Client: The target is an FAD dependent oxidoreductase from Actinomycetes, or possibly one domain of it: MVVAFDTTGLQQVDGTTWVHPGSGDRIILNVQDSRLGEEAWLENVPAMRRNLATAYAQMGCLIEAEPVVLGGVRGVCQVVKAPIPNAPSGQVFMANIFLAKADRYVMFGCSAAESGTTGVREALLMAQLGVGAEGWFLPHPYAPEVRGALPFHRGDDPAWDARFPDHPLSRVRNWVRWVLGAATVDPAFAALPDFVPGGGAPRGPSGH

The starting design is an 80-residue minibinder: MKIKIDKRIYEKSRDFLDGIFFVLYYTNGAYYEVVDDSDPDYVTIEVNNPVALKAMVKELLKLTDDPEFKEFLEEVLSQL

The two are predicted to dock like this:
Amino acid sequence: MVVAFDTTGLQQVDGTTWVHPGSGDRIILNVQDSRLGEEAWLENVPAMRRNLATAYAQMGCLIEAEPVVLGGVRGVCQVVKAPIPNAPSGQVFMANIFLAKADRYVMFGCSAAESGTTGVREALLMAQLGVGAEGWFLPHPYAPEVRGALPFHRGDDPAWDARFPDHPLSRVRNWVRWVLGAATVDPAFAALPDFVPGGGAPRGPSGH
Amino acid sequence: MKIKIDKRIYEKSRDFLDGIFFVLYYTNGAYYEVVDDSDPDYVTIEVNNPVALKAMVKELLKLTDDPEFKEFLEEVLSQL
């Protein structure tokens, strides 16, 4: 396994997908024998962030994109929110970690959806901050001109996660913190040639 | 559904009411309208989705430690 982490207590539903039986959160691991698209790469972090914010805008909103290193392999962690497909309300939050080599990459991630009463995090924070709609929404920190399917707002700040430990955004961020501290990378993957910008045909990094 | 809210609570809690319905609009298509504010003791609002409002108010009551917000939420819940 290119990336290995403890799946104790998860229900494996296929070779690349696990489900948490209590929360329904989904863990995925996908290996691609192809070059990761350059807009998701690290030599120009501000440009990467702008490009990712723009790419995710059609389907939702990029909350954050952070450079990471795991097992000596460089990568990026992307946290994204989107409307739940085919649902009348609610959002799904996805944290995806990409580790890239010259001609191969791995994506592993966690998705968590709102369930029950949706919007409680937002409503509580709007009330506590004493802001109306005008003060709630923020220009996207990576691309202030971008308007997407979901707006960026004050409630997306990780400083609030401890107040909402069961909220899906908090859960996926907690998973990232855990997995980056606990996961191991296959030495054979780590020994592959490093990703070099401009080395191939562009592709979208959004996991597509 | 029409509900009556104590006018003193309504007047001081407009930002709370508007914030909650801003979120409810995006999550459930829910909104309210003021249909009568002439009574000295009450404001009457009409709510198109009282089930969504009640569920939100119950969840917020579990989480808030702000006594002014709690008073508002309890008033709204009592009228639902």

Where do they meet?

Consultant: The site centres on a target helix bearing Val120, Ala123, Leu124, Met126 and Ala127, with its flanking loops. The binder covers this largely nonpolar surface with its first two helices and a little of its third. All structures and binding effects here are computed rather than measured, and may be mistaken. Each candidate is built from and compared with the reference, the best design so far.

Client: How does changing the binder's Val23 to Phe alter the interaction?

Consultant: Val23, in the first helix, rests against the target's Gly119, Glu122 and Ala123. The predicted interaction is greatly diminished. No reliable binding arrangement emerges, probably because a ring needs more room than is available so near the target's backbone.

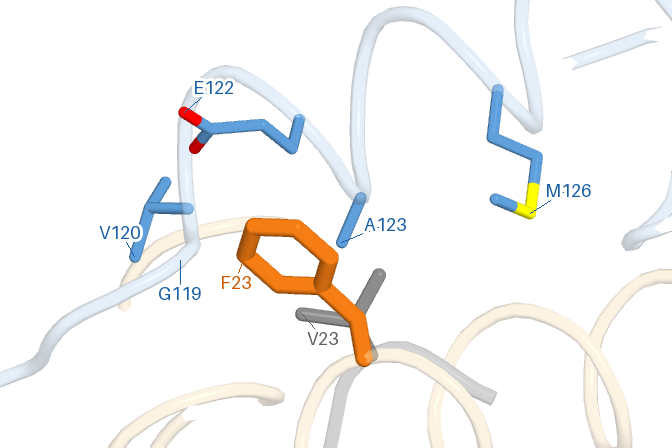
Val23 to Phe, with the old side chain gray, the new one orange, and target residues including Gly119, Glu122 and Ala123 blue. Only one of the repeated predictions is pictured each time, with dashes for its possible hydrogen bonds; the text follows the consensus of the predictions, so the two can differ.

Client: Do Ala55 to Asp and Glu59 to Asp make the association less stable?

Consultant: In the second helix, Ala55 grazes the target's Thr117, while Glu59 lies against Thr117 and Val120. Yes, the modelled association is far less stable, with no dependable placement. Aspartate has less reach than glutamate and suits helices poorly, so either substitution could be responsible.

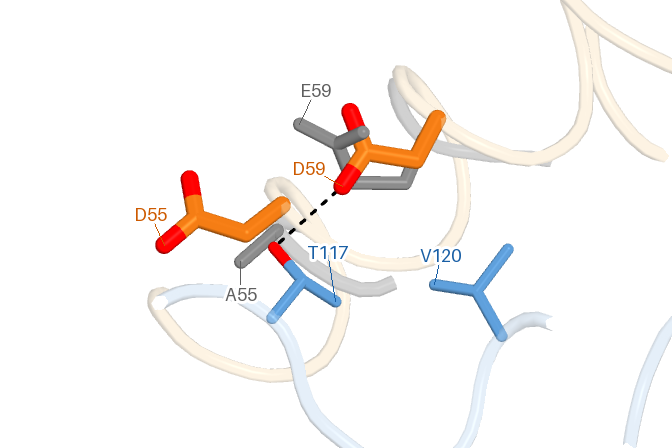
Ala55 to Asp and Glu59 to Asp beside target Thr117 and Val120.

Client: Is Leu60 to Ile an upgrade?

Consultant: Leu60, in the second helix, sits on the target's Ala123 and Leu124. No, it is a predicted downgrade, and the binder's position becomes uncertain. Both side chains are nonpolar and equal in size, so branching nearer the backbone presumably spoils the fit.

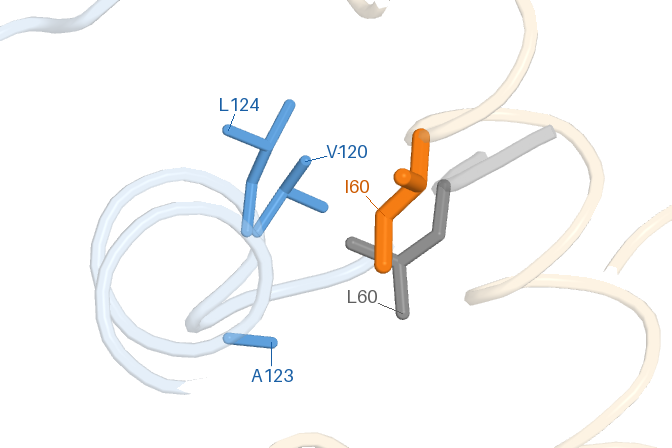
Leu60 to Ile near target Val120, Ala123 and Leu124.

Client: What do Val23 to Tyr, Met56 to Phe and Phe69 to Asp do to the interaction?

Consultant: Val23 meets target Gly119, Glu122 and Ala123; Met56, in the second helix, target Thr117, Val120 and Ala123; and Phe69, in the third, target Leu124 and Ala127. The computed interaction is sharply diminished, leaving no trustworthy complex. The new rings may crowd the interface while aspartate puts charge on a nonpolar patch, but these effects cannot be separated.

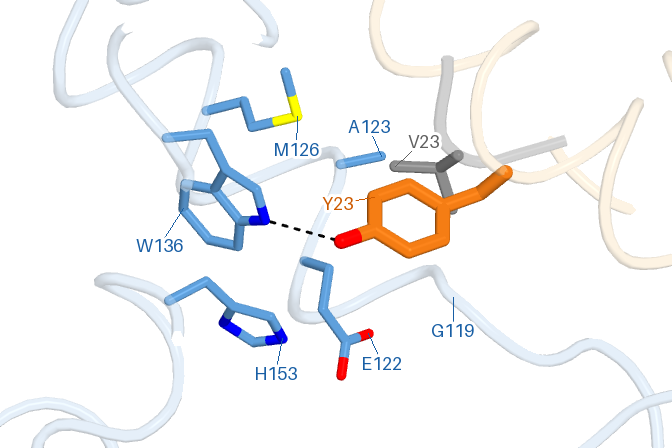
Val23 to Tyr among target Gly119, Glu122, Ala123 and Trp136.

Client: Does Tyr26 to Ile destabilize the association?

Consultant: Tyr26, in the first helix, has no consistent contact with the target. No, the association is predicted to become more stable, and this candidate becomes the reference. Ile26 has no consistent partner here either, so contacts do not explain the gain.

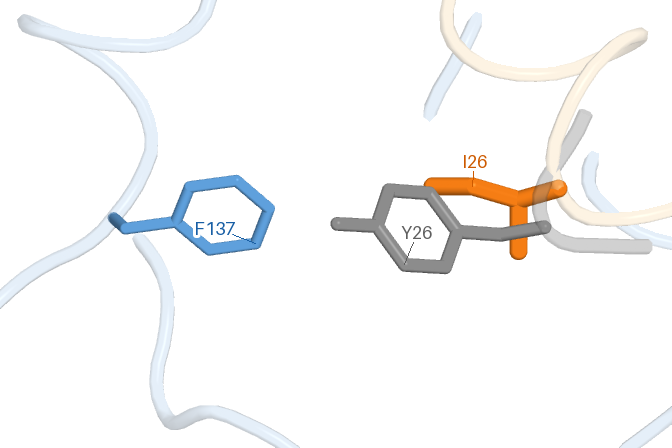
Tyr26 to Ile with target Phe137.

Client: Are Met56 to Leu and Glu75 to Arg an upgrade?

Consultant: Met56 touches the target's Thr117, Val120 and Ala123; Glu75, in the third helix, makes no lasting contact. Yes, a predicted upgrade, and both carry forward. Leu56 meets target Gly119, Val120 and Ala123, while Arg75 stays unengaged. The binder shifts, and its Asp15 now touches target Gly132 and hydrogen-bonds to the Ala133 backbone. Its Phe22 leaves target Met126 and Ala133, and its Val23 leaves Gly119. Leucine may encourage this new seating, though neither substitution is tested alone.

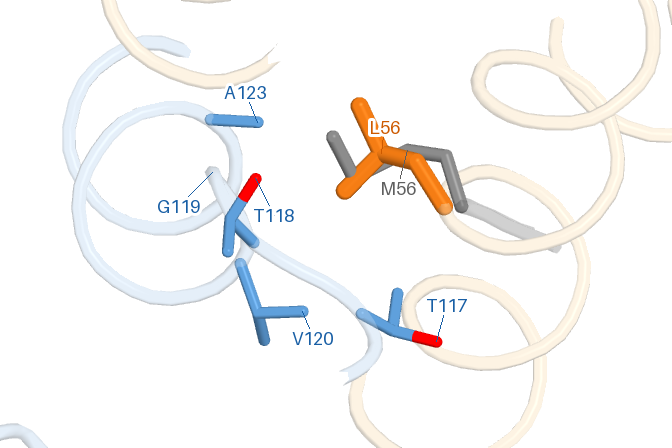
Met56 to Leu beside target Thr117, Gly119, Val120 and Ala123.

Client: How do Met1 to Gly and Phe22 to Ala alter the interaction?

Consultant: Met1, in the first strand, has no regular target partner; Phe22, in the first helix, leans on target Phe137 and Pro151. The modelled interaction is enhanced, and the reference takes both. Ala22 keeps the Phe137 contact, Gly1 makes none, and the binder's Val23 reaches target Trp136. Removing the ring may let the helix settle more comfortably, although Gly1 could contribute.

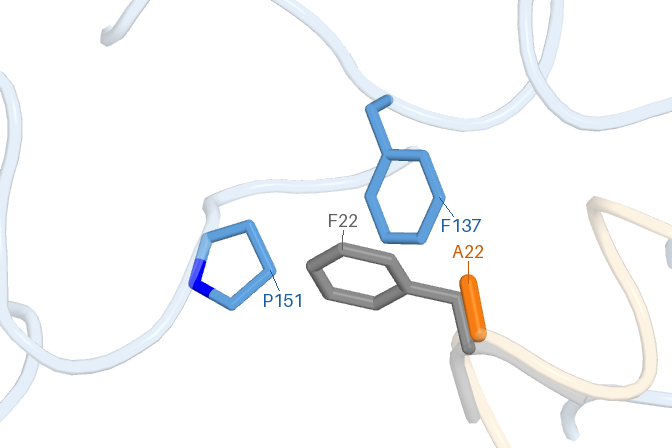
Phe22 to Ala next to target Phe137 and Pro151.

Client: Is the association less stable with Ala22 to Pro and Gly29 to Thr?

Consultant: Ala22 touches the target's Phe137, and Gly29, in a loop, brushes its Ser89. Yes, it is expected to be much less stable, with no clear binding geometry. Proline may disrupt the helix, or threonine may resist a turn that glycine allows.

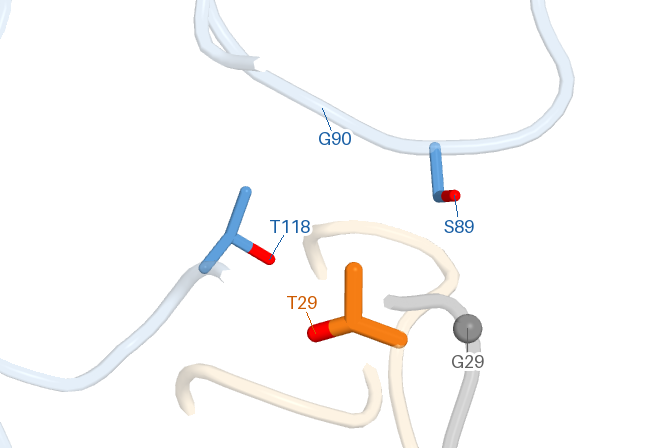
Gly29 to Thr, overlaid on the earlier design's pose, near target Ser89, Gly90 and Thr118.

Client: Would Asp15 to Leu with Leu56 to Tyr be an upgrade?

Consultant: Asp15, in the first helix, hydrogen-bonds to the backbone of target Gly132, Ala133 and Glu134, despite that glutamate's like charge. Leu56 covers target Gly119, Val120 and Ala123. No, a large predicted downgrade, with no credible placement. Leucine's side chain cannot form those hydrogen bonds and tyrosine may be too bulky; either could account for it.

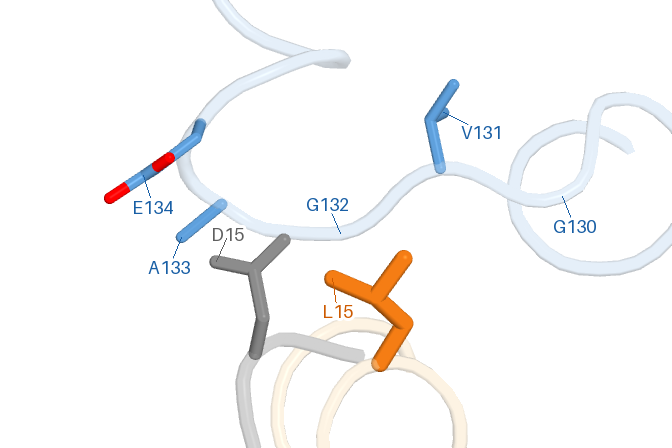
Asp15 to Leu, overlaid on the earlier design's pose, by target Gly132, Ala133 and Glu134.

Client: Tell me how Val23 to Leu and Leu56 to His affect the interaction.

Consultant: Val23 now contacts the target's Glu122 and Trp136, and Leu56 its Gly119, Val120 and Ala123. The computed interaction is greatly diminished, and the complex is poorly defined. Even leucine may be too large at 23, or histidine's polar ring may sit badly at 56.

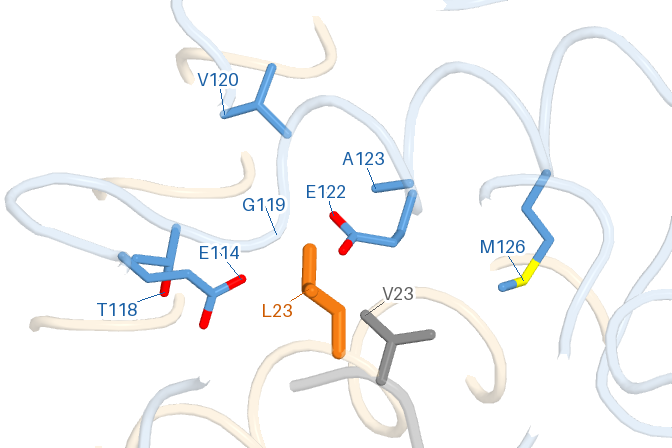
Val23 to Leu, overlaid on the earlier design's pose, among target Gly119, Glu122, Ala123 and Met126.

Client: Do Ile20 to Trp, Val23 to Lys and Thr27 to Leu make the association less stable?

Consultant: Along the first helix, Ile20 meets target Ala123 and Met126, and Val23 target Glu122 and Trp136. Thr27 touches target Glu114 and hydrogen-bonds to Thr118. Yes, predicted stability falls steeply, and no convincing arrangement remains. All three side chains grow and a hydroxyl disappears, so crowding and lost hydrogen bonding are both plausible.

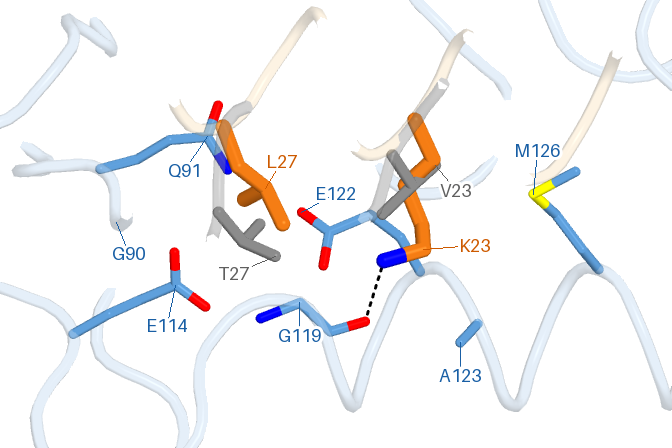
Thr27 to Leu and Val23 to Lys near target Gly90, Glu114 and Glu122.

Client: Do Asp15 to Met and Tyr25 to Leu amount to an upgrade?

Consultant: Asp15 holds the target backbone from Gly132 to Glu134; Tyr25, in the same helix, only skims target Ser89. No, a severe modelled downgrade, without a reliable pose. Losing aspartate's hydrogen bonds seems the likelier cause, though the tyrosine may also matter.

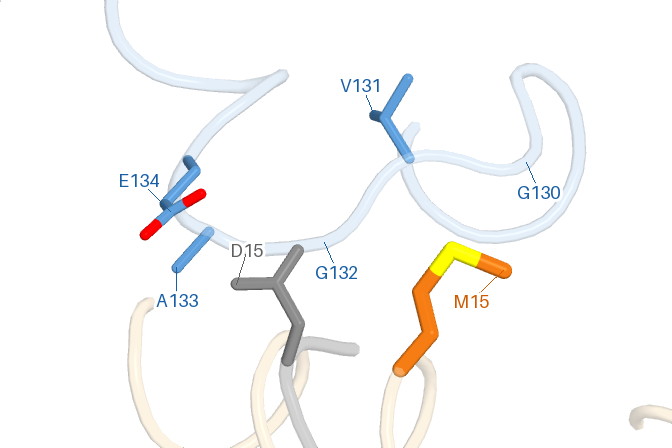
Asp15 to Met beside target Gly132, Ala133 and Glu134.

Client: How does Asn28 to Gln alter the interaction?

Consultant: Asn28, at the end of the first helix, hydrogen-bonds to target Thr118, including its backbone. The predicted interaction is essentially unaltered, so the reference stays. Gln28 still bonds to Thr118 but takes target Gly116 as its backbone partner, and the binder's Val23 loses Trp136. The longer amide apparently makes a roughly even trade.

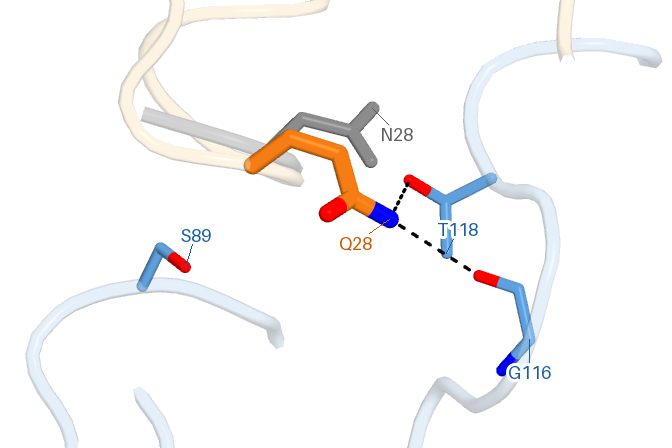
Asn28 to Gln with target Ser89, Gly116 and Thr118.

Client: Do Asn28 to Phe and Ala55 to Gly destabilize the association?

Consultant: Asn28 bonds to the target's Thr118, and Ala55 now rests on its Thr117. Yes, the computed association is far less stable, and the binder has no settled position. The ring may crowd the target loop, while glycine may loosen the second helix.

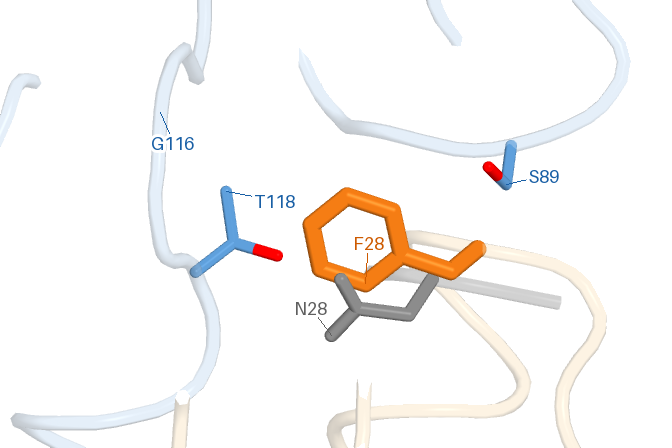
Asn28 to Phe, overlaid on the earlier design's pose, near target Ser89, Gly116 and Thr118.

Client: Is Asp15 to Ala with Glu59 to Gln an upgrade?

Consultant: Asp15 bonds to the target loop at Gly132 to Glu134, and Glu59 lies on target Thr117 and Val120. No, a major predicted downgrade, with no well-defined complex. Glutamine largely keeps glutamate's shape, so suspicion falls on the missing aspartate, although the pairing prevents certainty.

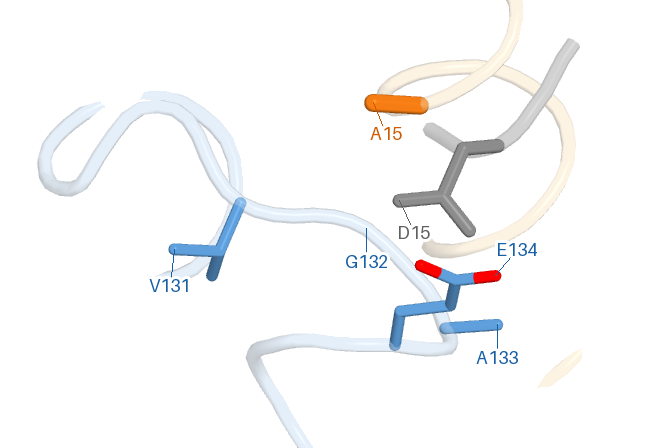
Asp15 to Ala by target Gly132, Ala133 and Glu134.

Client: What happens to the interaction with Arg8 to Glu, Ser13 to Lys and Asn28 to Ser?

Consultant: Arg8 and Ser13, in the first helix, have no persistent target contacts; Asn28 hydrogen-bonds to target Thr118. The modelled interaction is enhanced, and all three are kept. Ser28 only grazes target Ser89 and Thr118, and Glu8 and Lys13 gain no steady partner, so the contacts leave this improvement unexplained.

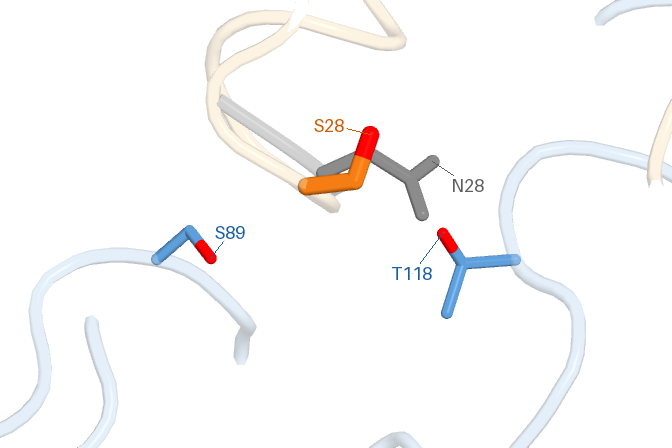
Asn28 to Ser beside target Ser89 and Thr118.

Client: Which design comes out best overall?

Consultant: That candidate, which is predicted to bind far better than the starting design: GKIKIDKEIYEKKRDFLDGIFAVLYITSGAYYEVVDDSDPDYVTIEVNNPVALKALVKELLKLTDDPEFKEFLERVLSQL

It carries Gly1, Glu8, Lys13, Ala22, Ile26, Ser28, Leu56 and Arg75, and its interface is modelled with confidence.

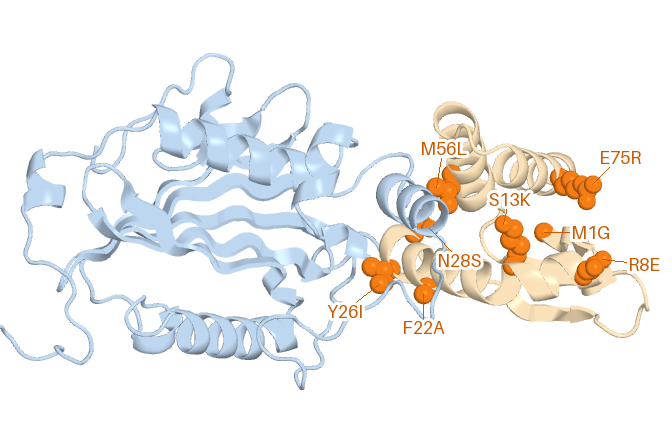
The whole final complex, with the target pale blue, the binder pale orange, and side chains that differ from the start as orange spheres.

Client: So what does this target want from a binder?

Consultant: The predictions favor a closely fitted nonpolar face over the target helix. The binder's Phe16, Ile20 and Phe69 together cover target Ala123, Met126 and Ala127, while its Leu56, Leu60 and Leu63 cover Gly119, Val120, Ala123 and Leu124. Compact side chains suit the neighbouring positions, with Ala22 on target Phe137 and Val23 on target Glu122 and Met126.

Around that face, they favor hydrogen bonds to the target's loops. Asp15 engages the target backbone from Gly132 to Glu134, and Thr27 bonds to target Thr118. In the final design, the backbones of Ile26 and Thr27 bond to target Gly90, and Ile26 nestles against target Gln91, Leu150 and Pro151. Ala55 and Glu59 rest on target Thr117, and binder position 28 accepts serine or an amide.

They disfavor phenylalanine at binder position 23 and isoleucine at 60. Less certainly, since the evidence comes from combined substitutions, they also argue against other large side chains at 23, rings at 28 or 56, proline or glycine within the contacting helices, and nonpolar replacements for Asp15.